Scientist: The target is NADH-quinone oxidoreductase from Bacillota: MESNQVMKQIKEKYQQVEILDNHLLVPETDIKAVMKELRDAYGYNVLSNETAVDYQEYFEVIYNICRVPEGDMINIKVKIDREKAEIPSVVDIWPSAGWQEREIFDLLGIRFTDHPDMRRILLEDDFEGHPLRRDFKWVGGRD

The starting nanobody, numbered sequentially along its chain, is: QVQLQESGGGLVQPGGSLRLSCAASGTSFFYFPAGWYRQAPGKERELVASITLSLGTIYAESVEGRFTISRDNVKNTLYLQMNSLKPEDTAMYYCRDAFTRSWGQGTQVTVSS

This is the structural model for those sequences.
């Protein structure tokens, strides 16, 4: 079954999911169930990337998942509220997510619920703030 | 078992350039996020630049446009190219990967007229 047909079947089962160009836009409330189904029912056994973007009014978390040996990929995006800044972790689905989700937490301040070790990974534990946020200001900067 | 060794520091005039190197053994800069940090006398240690897994490269505002972080996966070495150096860049510079989280000896950079 081709990836575009997989996306159609996900949309039929999860009515709030949208197919946009070549990606799934998934509500935060459905993301864990959708991602587990993509792995378990459709064989997407590799998380090749997990990242995030600060669009100022909201955050977007972005996933690329692949099937081996088929080699095809699905791109998944989740818009989340910037104030709450929370999303369920997928580390229990793909263990490789653990380091990338800590990176996103450290630098953007998005908390991944049910992550086994949600701590900073690059910045010191006592560092104030999240430097990839668009409203971040460096304390003690020049001038 | 993991070892990180910083080098390339020194004394340089304002406006000058230096290239810092961090050679690694027992870990890999390809698989783990890594960065350069600095600590000036009497100040807290701060992130200068980082290569992330999925969020690109990050620079402190005070060094953006002047410093460039890079890595050589064959040599397993992390670099910091420092251009247009200023006296406020004077600090002990450290490399670190997320796996080890330990601090090494560092390499001293002094920018002085």
């Amino acid at each position: 079954m081709e990836s575009n047909q997989v996306m159609k079947q996900i949309k039929e089962k999860y009515q709030q999911v949208e197919i946009l160009d070549n990606h799934l836009l998934v509500p935060e409330t459905d993301i864990k169930a959708v991602m587990k189904e993509l792995r378990d029912a459709y064989g997407y056994n590799v998380l090749s990337n997990e990242t995030a973007v600060d669009y100022q009014e909201y955050f977007e978390v972005i996933y690329n998942i692949c099937r081996v040996p088929e080699g095809d990929m699905i791109n998944i995006k989740v818009k989340i509220d910037r104030e709450k800044a929370e999303i369920p972790s997928v580390v229990d689905i793909w263990p490789s997510a653990g380091w990338q989700e800590r990176e996103i937490f450290d630098l953007l301040g998005i908390r991944f619920t049910d992550h086994p070790d949600m701590r900073r990974i690059l910045l010191e534990d006592d560092f104030e703030g999240h430097p990839l946020r668009r409203d971040f200001k460096w304390v003690g900067g020049r001038d | 078992q993991v070892q990180l060794q910083e080098s390339g520091g020194g004394l340089v005039q304002p406006g000058g350039s230096l290239r810092l190197s961090c050679a690694a053994s027992g870990t890999s800069f390809f698989y783990f996020p890594a960065g350069w940090y600095r600590q000036a006398p009497g100040k807290e240690r701060e992130l200068v630049a980082s290569i992330t897994l999925s969020l690109g490269t990050i620079y402190a505002e005070s060094v953006e446009g002047r410093f460039t972080i890079s890595r050589d996966n064959v040599k397993n070495t992390l670099y910091l190219q420092m251009n247009s150096l200023k006296p406020e860049d004077t600090a002990m510079y450290y490399c670190r990967d997320a796996f080890t989280r330990s601090w090494g000896q560092g390499t001293q950079v002094t920018v002085s007229s």

All structures and outcomes here are computed predictions, not measurements.

The first candidate puts valine in place of the binder's Pro33 and threonine in place of its Phe99, which touch the target's Leu122 and Trp99, respectively. Is that neutral for binding?

Colleague: No, it's predicted to be detrimental. No reliable pose emerges, so the cause is unclear.

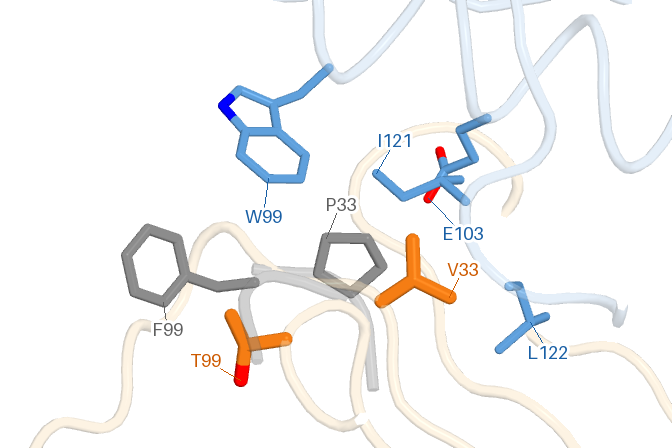
Valine and threonine in place of Pro33 and Phe99 near target Leu122 and Trp99, with old side chains gray, new ones orange and target residues blue. These views use one predicted model apiece and draw its polar contacts as dashes; a bond that most other predictions lack is treated as absent in the text.

Scientist: Should I prioritize tyrosine in place of Phe99, the ring against target Trp99?

Colleague: No particular reason; predicted binding is about unchanged, so phenylalanine stays. Tyrosine only grazes Trp99, suggesting that close packing here matters little.

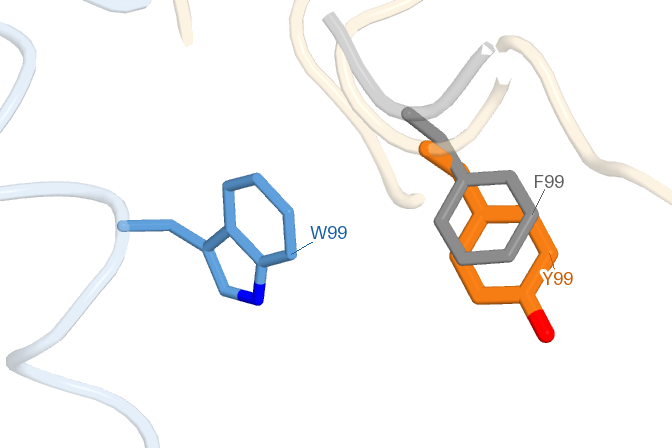
Tyrosine in place of Phe99, beside target Trp99.

Scientist: Binder Ile58 touches target Leu107 and Leu132, and Arg96 forms a salt bridge with target Glu124. Does phenylalanine in place of Ile58, with valine in place of Arg96, make a poorer binder?

Colleague: Yes, a poorer one in the prediction, with no dependable pose. Losing the charge pair or crowding the leucines could be responsible.

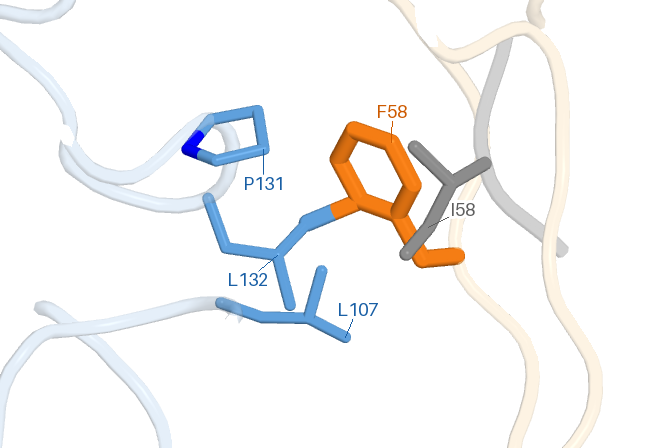
Phenylalanine in place of Ile58, near target Leu107 and Leu132.

Scientist: Binder Ser54 hydrogen-bonds with target Glu50, Thr51 and Glu103. Would aspartate in its place be preferred?

Colleague: No, the starting design is expected to bind better. The new contacts are uncertain, but the two glutamates probably repel an added negative charge.

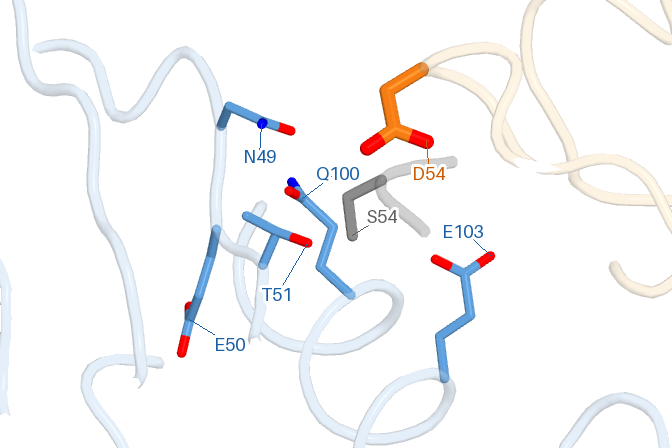
Aspartate in place of Ser54, overlaid on the earlier pose near target Glu50 and Glu103.

Scientist: What happens with lysine in place of both Ala98 and Arg101? The alanine touches target Trp99 and Ile121; the arginine bonds with target Asp125 and the Arg120 backbone, near target Arg102 and Arg119.

Colleague: Predicted binding weakens. Without a trustworthy pose, contacts can't explain why.

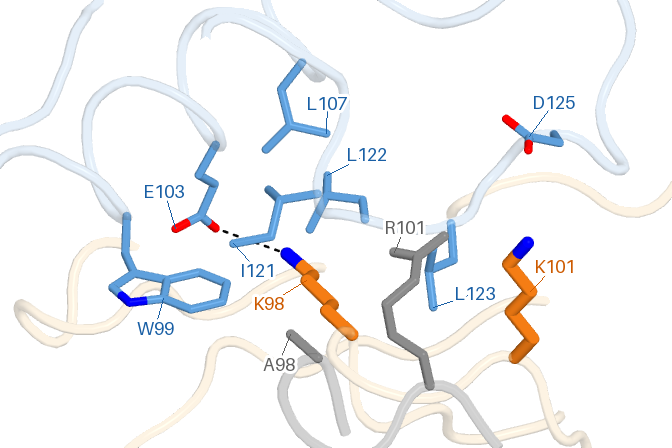
Lysines in place of Ala98 and Arg101, near target Trp99, Ile121 and Asp125.

Scientist: Is leucine in place of Phe32, which rests on target Trp99, neutral?

Colleague: Yes, neutral as modelled, and it isn't kept. Leucine also reaches Trp99, so an aromatic ring seems unnecessary.

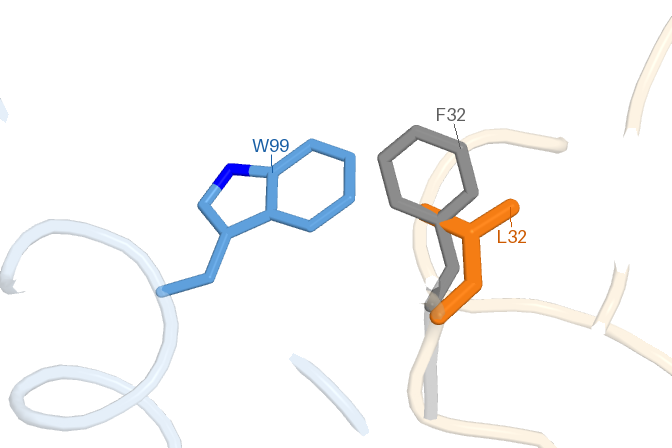
Leucine in place of Phe32, beside target Trp99.

Scientist: Binder Leu55 nestles among target Glu103, Ile104, Leu107 and Leu132. Should I prioritize isoleucine there, plus phenylalanine in place of Arg101, the partner of target Asp125?

Colleague: No, computed binding falls and the placement is uncertain. Isoleucine's branch near the backbone may fit poorly, or the lost salt bridge may matter.

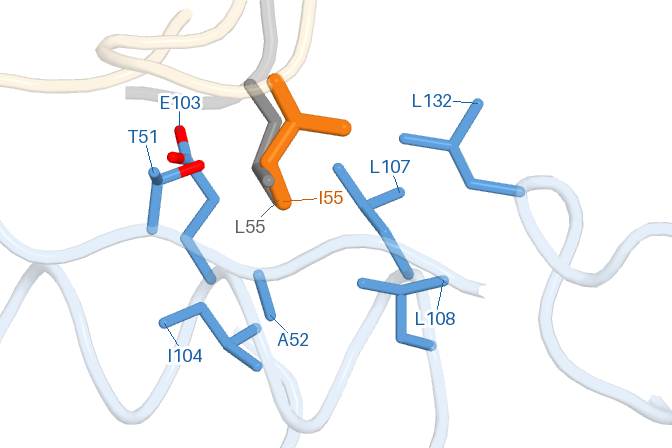
Isoleucine in place of Leu55, near target Ile104, Leu107 and Leu132.

Scientist: Does phenylalanine alone in place of Leu55, in that same pocket, make a poorer binder?

Colleague: No, it's predicted to bind far better, and becomes the best design so far. The ring keeps leucine's contacts and adds target Leu108, probably filling the hydrophobic pocket more completely. Nearby, binder Ser54 shifts a hydrogen bond from target Glu103 to Gln100.

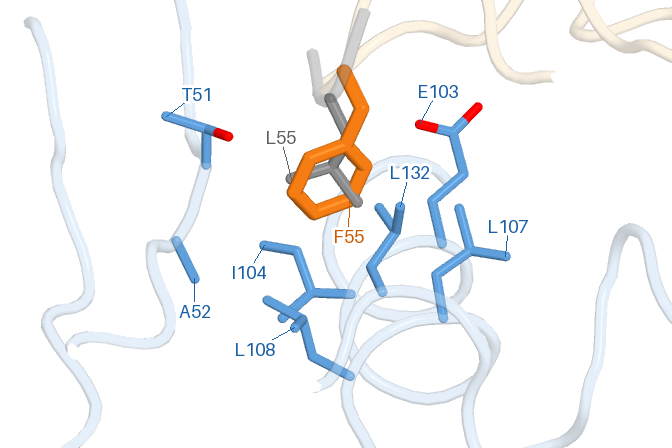
Phenylalanine in place of Leu55, near target Ile104, Leu107, Leu108 and Leu132.

Scientist: Would methionine in place of that Phe55 be preferred, together with serine in place of Phe99, which now just brushes target Trp99?

Colleague: No, the best design so far is predicted to bind far better. This candidate has no convincing pose. Flexible methionine may replace the ring poorly, though serine could contribute.

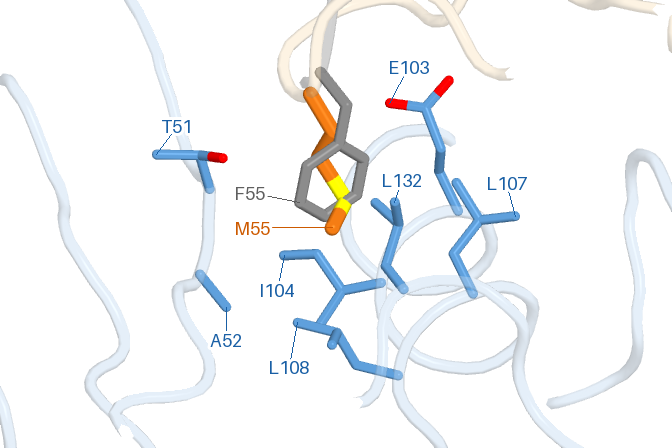
Methionine in place of Phe55, near target Ile104, Leu107 and Leu108.

Scientist: What happens with phenylalanine in place of Leu53, which touches target Gln100 and Glu103, and methionine in place of Ile58, on target Leu107 and Leu132?

Colleague: Modelled binding weakens. Methionine keeps both leucine contacts, while the ring lies against target Trp99 and Gln100. Binder Ala60 loses target Trp138, so the pair may unsettle the wider fit.

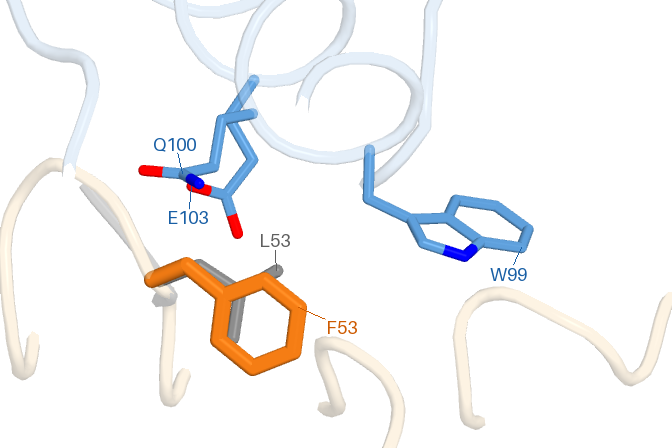
Phenylalanine in place of Leu53, near target Trp99, Gln100 and Glu103.

Scientist: With Phe55 in the binder, is leucine in place of Phe32, against target Trp99, neutral?

Colleague: Yes, predicted binding is similar, so Phe32 stays. Leucine again holds that contact, and apparently either hydrophobic side chain serves.

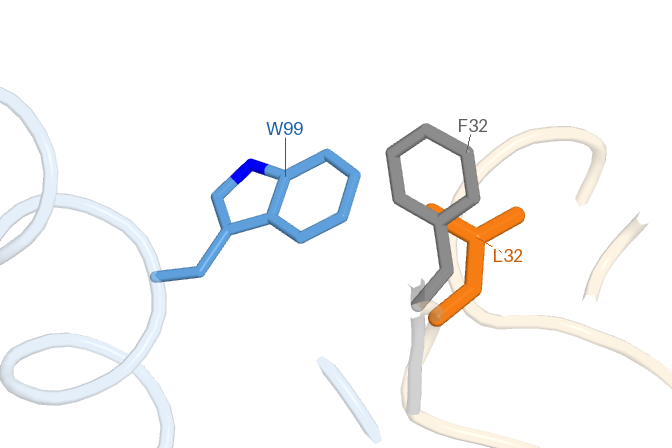
Leucine in place of Phe32, next to target Trp99.

Scientist: Should I prioritize isoleucine in place of Leu53, on target Gln100 and Glu103, with aspartate in place of Arg101, which now lacks a stable contact?

Colleague: Yes, predicted binding rises, and both carry forward. Isoleucine keeps leucine's contacts, aspartate finds no lasting partner, and binder Arg96 gains a hydrogen bond to the target's Ile121 backbone. That may help, but other contacts disappear, and neither mutation can take sole credit.

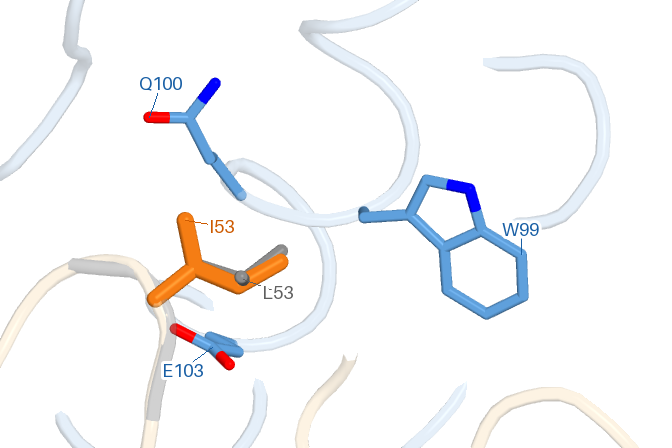
Isoleucine in place of Leu53, near target Gln100 and Glu103.

Scientist: Binder Thr52 only skims target Glu103, Leu107 and Leu122. Does leucine in its place make a poorer binder?

Colleague: Yes, poorer by prediction, although leucine settles against Glu103 and Leu122. Perhaps the extra bulk crowds this spot.

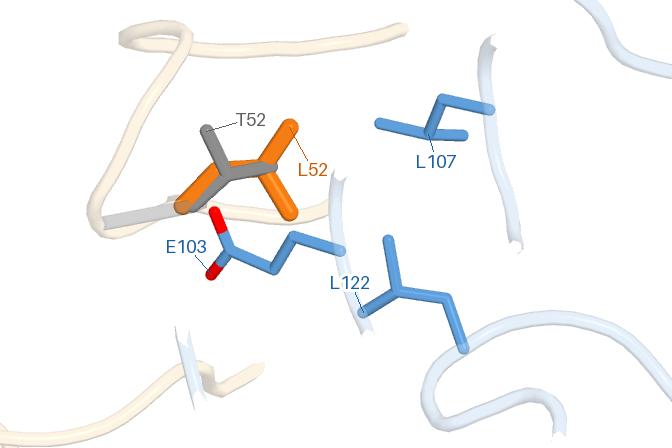
Leucine in place of Thr52, near target Glu103, Leu107 and Leu122.

Scientist: Would asparagine in place of Ser54, with phenylalanine in place of Ile58, be preferred? The serine bonds with target Glu50, Thr51 and Glu103; the isoleucine touches target Leu107.

Colleague: No, the best design so far is expected to bind better. Asparagine loses the hydrogen bond to Thr51 and one to Glu103, while the ring moves to target Pro131 and Trp138. Binder Arg45 also loses its salt bridge with target Glu124. Any of these could hurt.

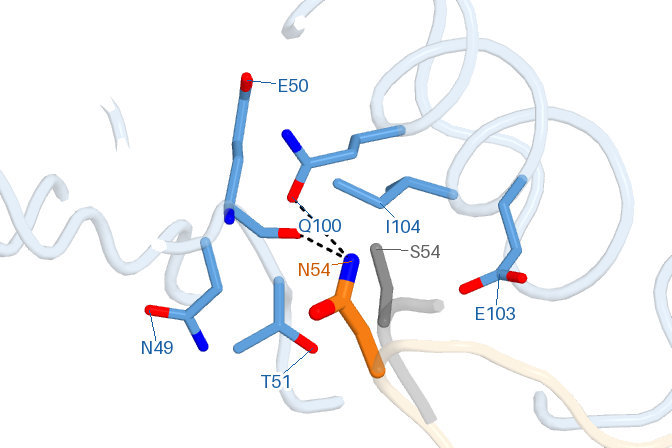
Asparagine in place of Ser54, near target Glu50, Thr51 and Glu103.

Scientist: What happens with tyrosine in place of Pro33 and glycine in place of Thr52? Both old residues make only glancing contacts, including target Glu103 and Leu122.

Colleague: Predicted binding improves, and both are kept. Tyrosine lies against target Trp99, Glu103, Ile121 and Leu122, hydrogen-bonding to Glu103 and the Trp99 backbone. Glycine hardly meets the target; it may make room for the ring, though neither mutation is assessed alone.

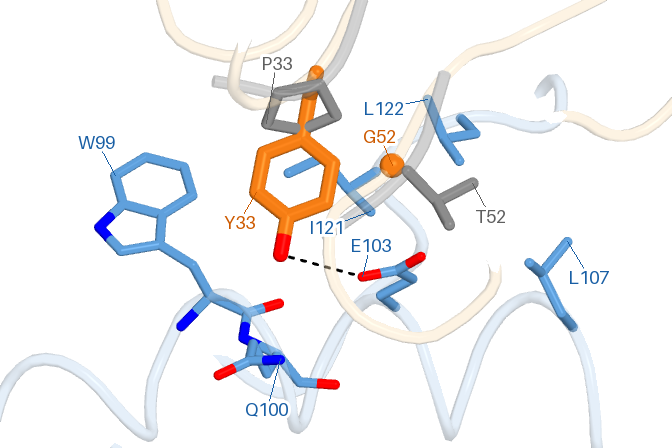
Tyrosine and glycine in place of Pro33 and Thr52, near target Trp99, Glu103 and Leu122.

Scientist: Is glycine in place of Phe55 neutral? That ring still contacts target Glu103, Ile104, Leu107, Leu108 and Leu132.

Colleague: No, it's predicted to be severely detrimental, with no credible pose. Removing the side chain presumably leaves the pocket empty.

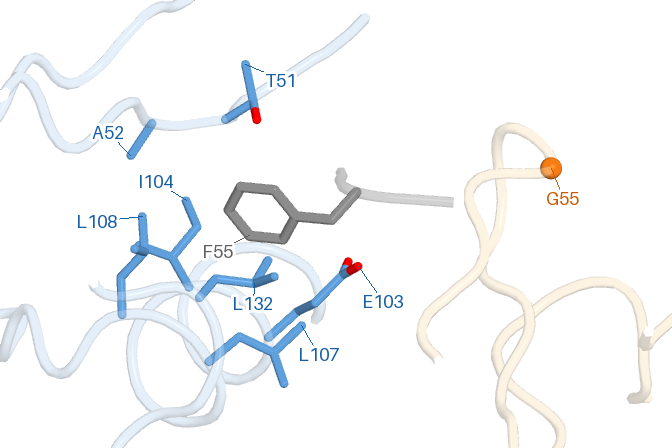
Glycine in place of Phe55, overlaid on the earlier pose near target Ile104, Leu107 and Leu108.

Scientist: Which design is best overall?

Colleague: The one carrying Tyr33, Gly52, Ile53, Phe55 and Asp101, with a confidently modelled interface and far better predicted binding than the start: QVQLQESGGGLVQPGGSLRLSCAASGTSFFYFYAGWYRQAPGKERELVASIGISFGTIYAESVEGRFTISRDNVKNTLYLQMNSLKPEDTAMYYCRDAFTDSWGQGTQVTVSS

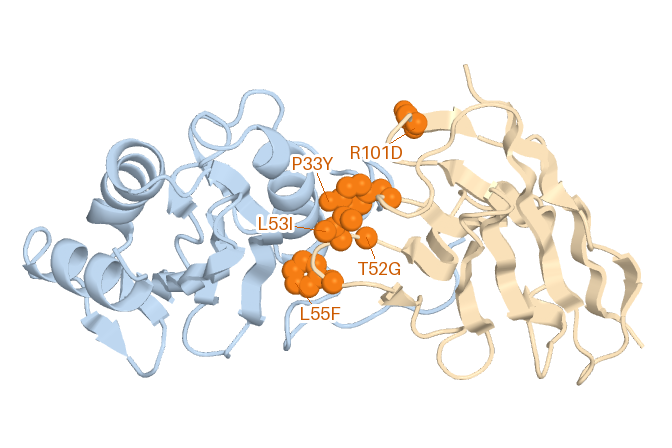
The final complex, with the target pale blue, the binder pale orange and side chains that differ from the start as orange spheres.

Scientist: So what does this target want from a binder?

Colleague: The predictions most clearly favor a large hydrophobic ring at binder position 55, among target Ile104, Leu107, Leu108 and Leu132. Beside it, they favor small, uncharged Ser54, hydrogen-bonding around target Glu50, Thr51 and Glu103. They also favor two binder pairs: Tyr33 with Gly52, combining aromatic packing with hydrogen bonds, and Ile53 with Asp101, for less obvious reasons.

Binder Ile58 and Arg96 seem worth keeping, though they change only alongside other mutations. The framework adds Tyr37 and Arg45, bonding with target Leu122 and Glu124. Near target Trp99 there is latitude: binder position 32 accepts leucine, and 99 accepts tyrosine.

The predictions argue against emptying the pocket at 55, placing a negative charge at 54, or enlarging 52 to leucine.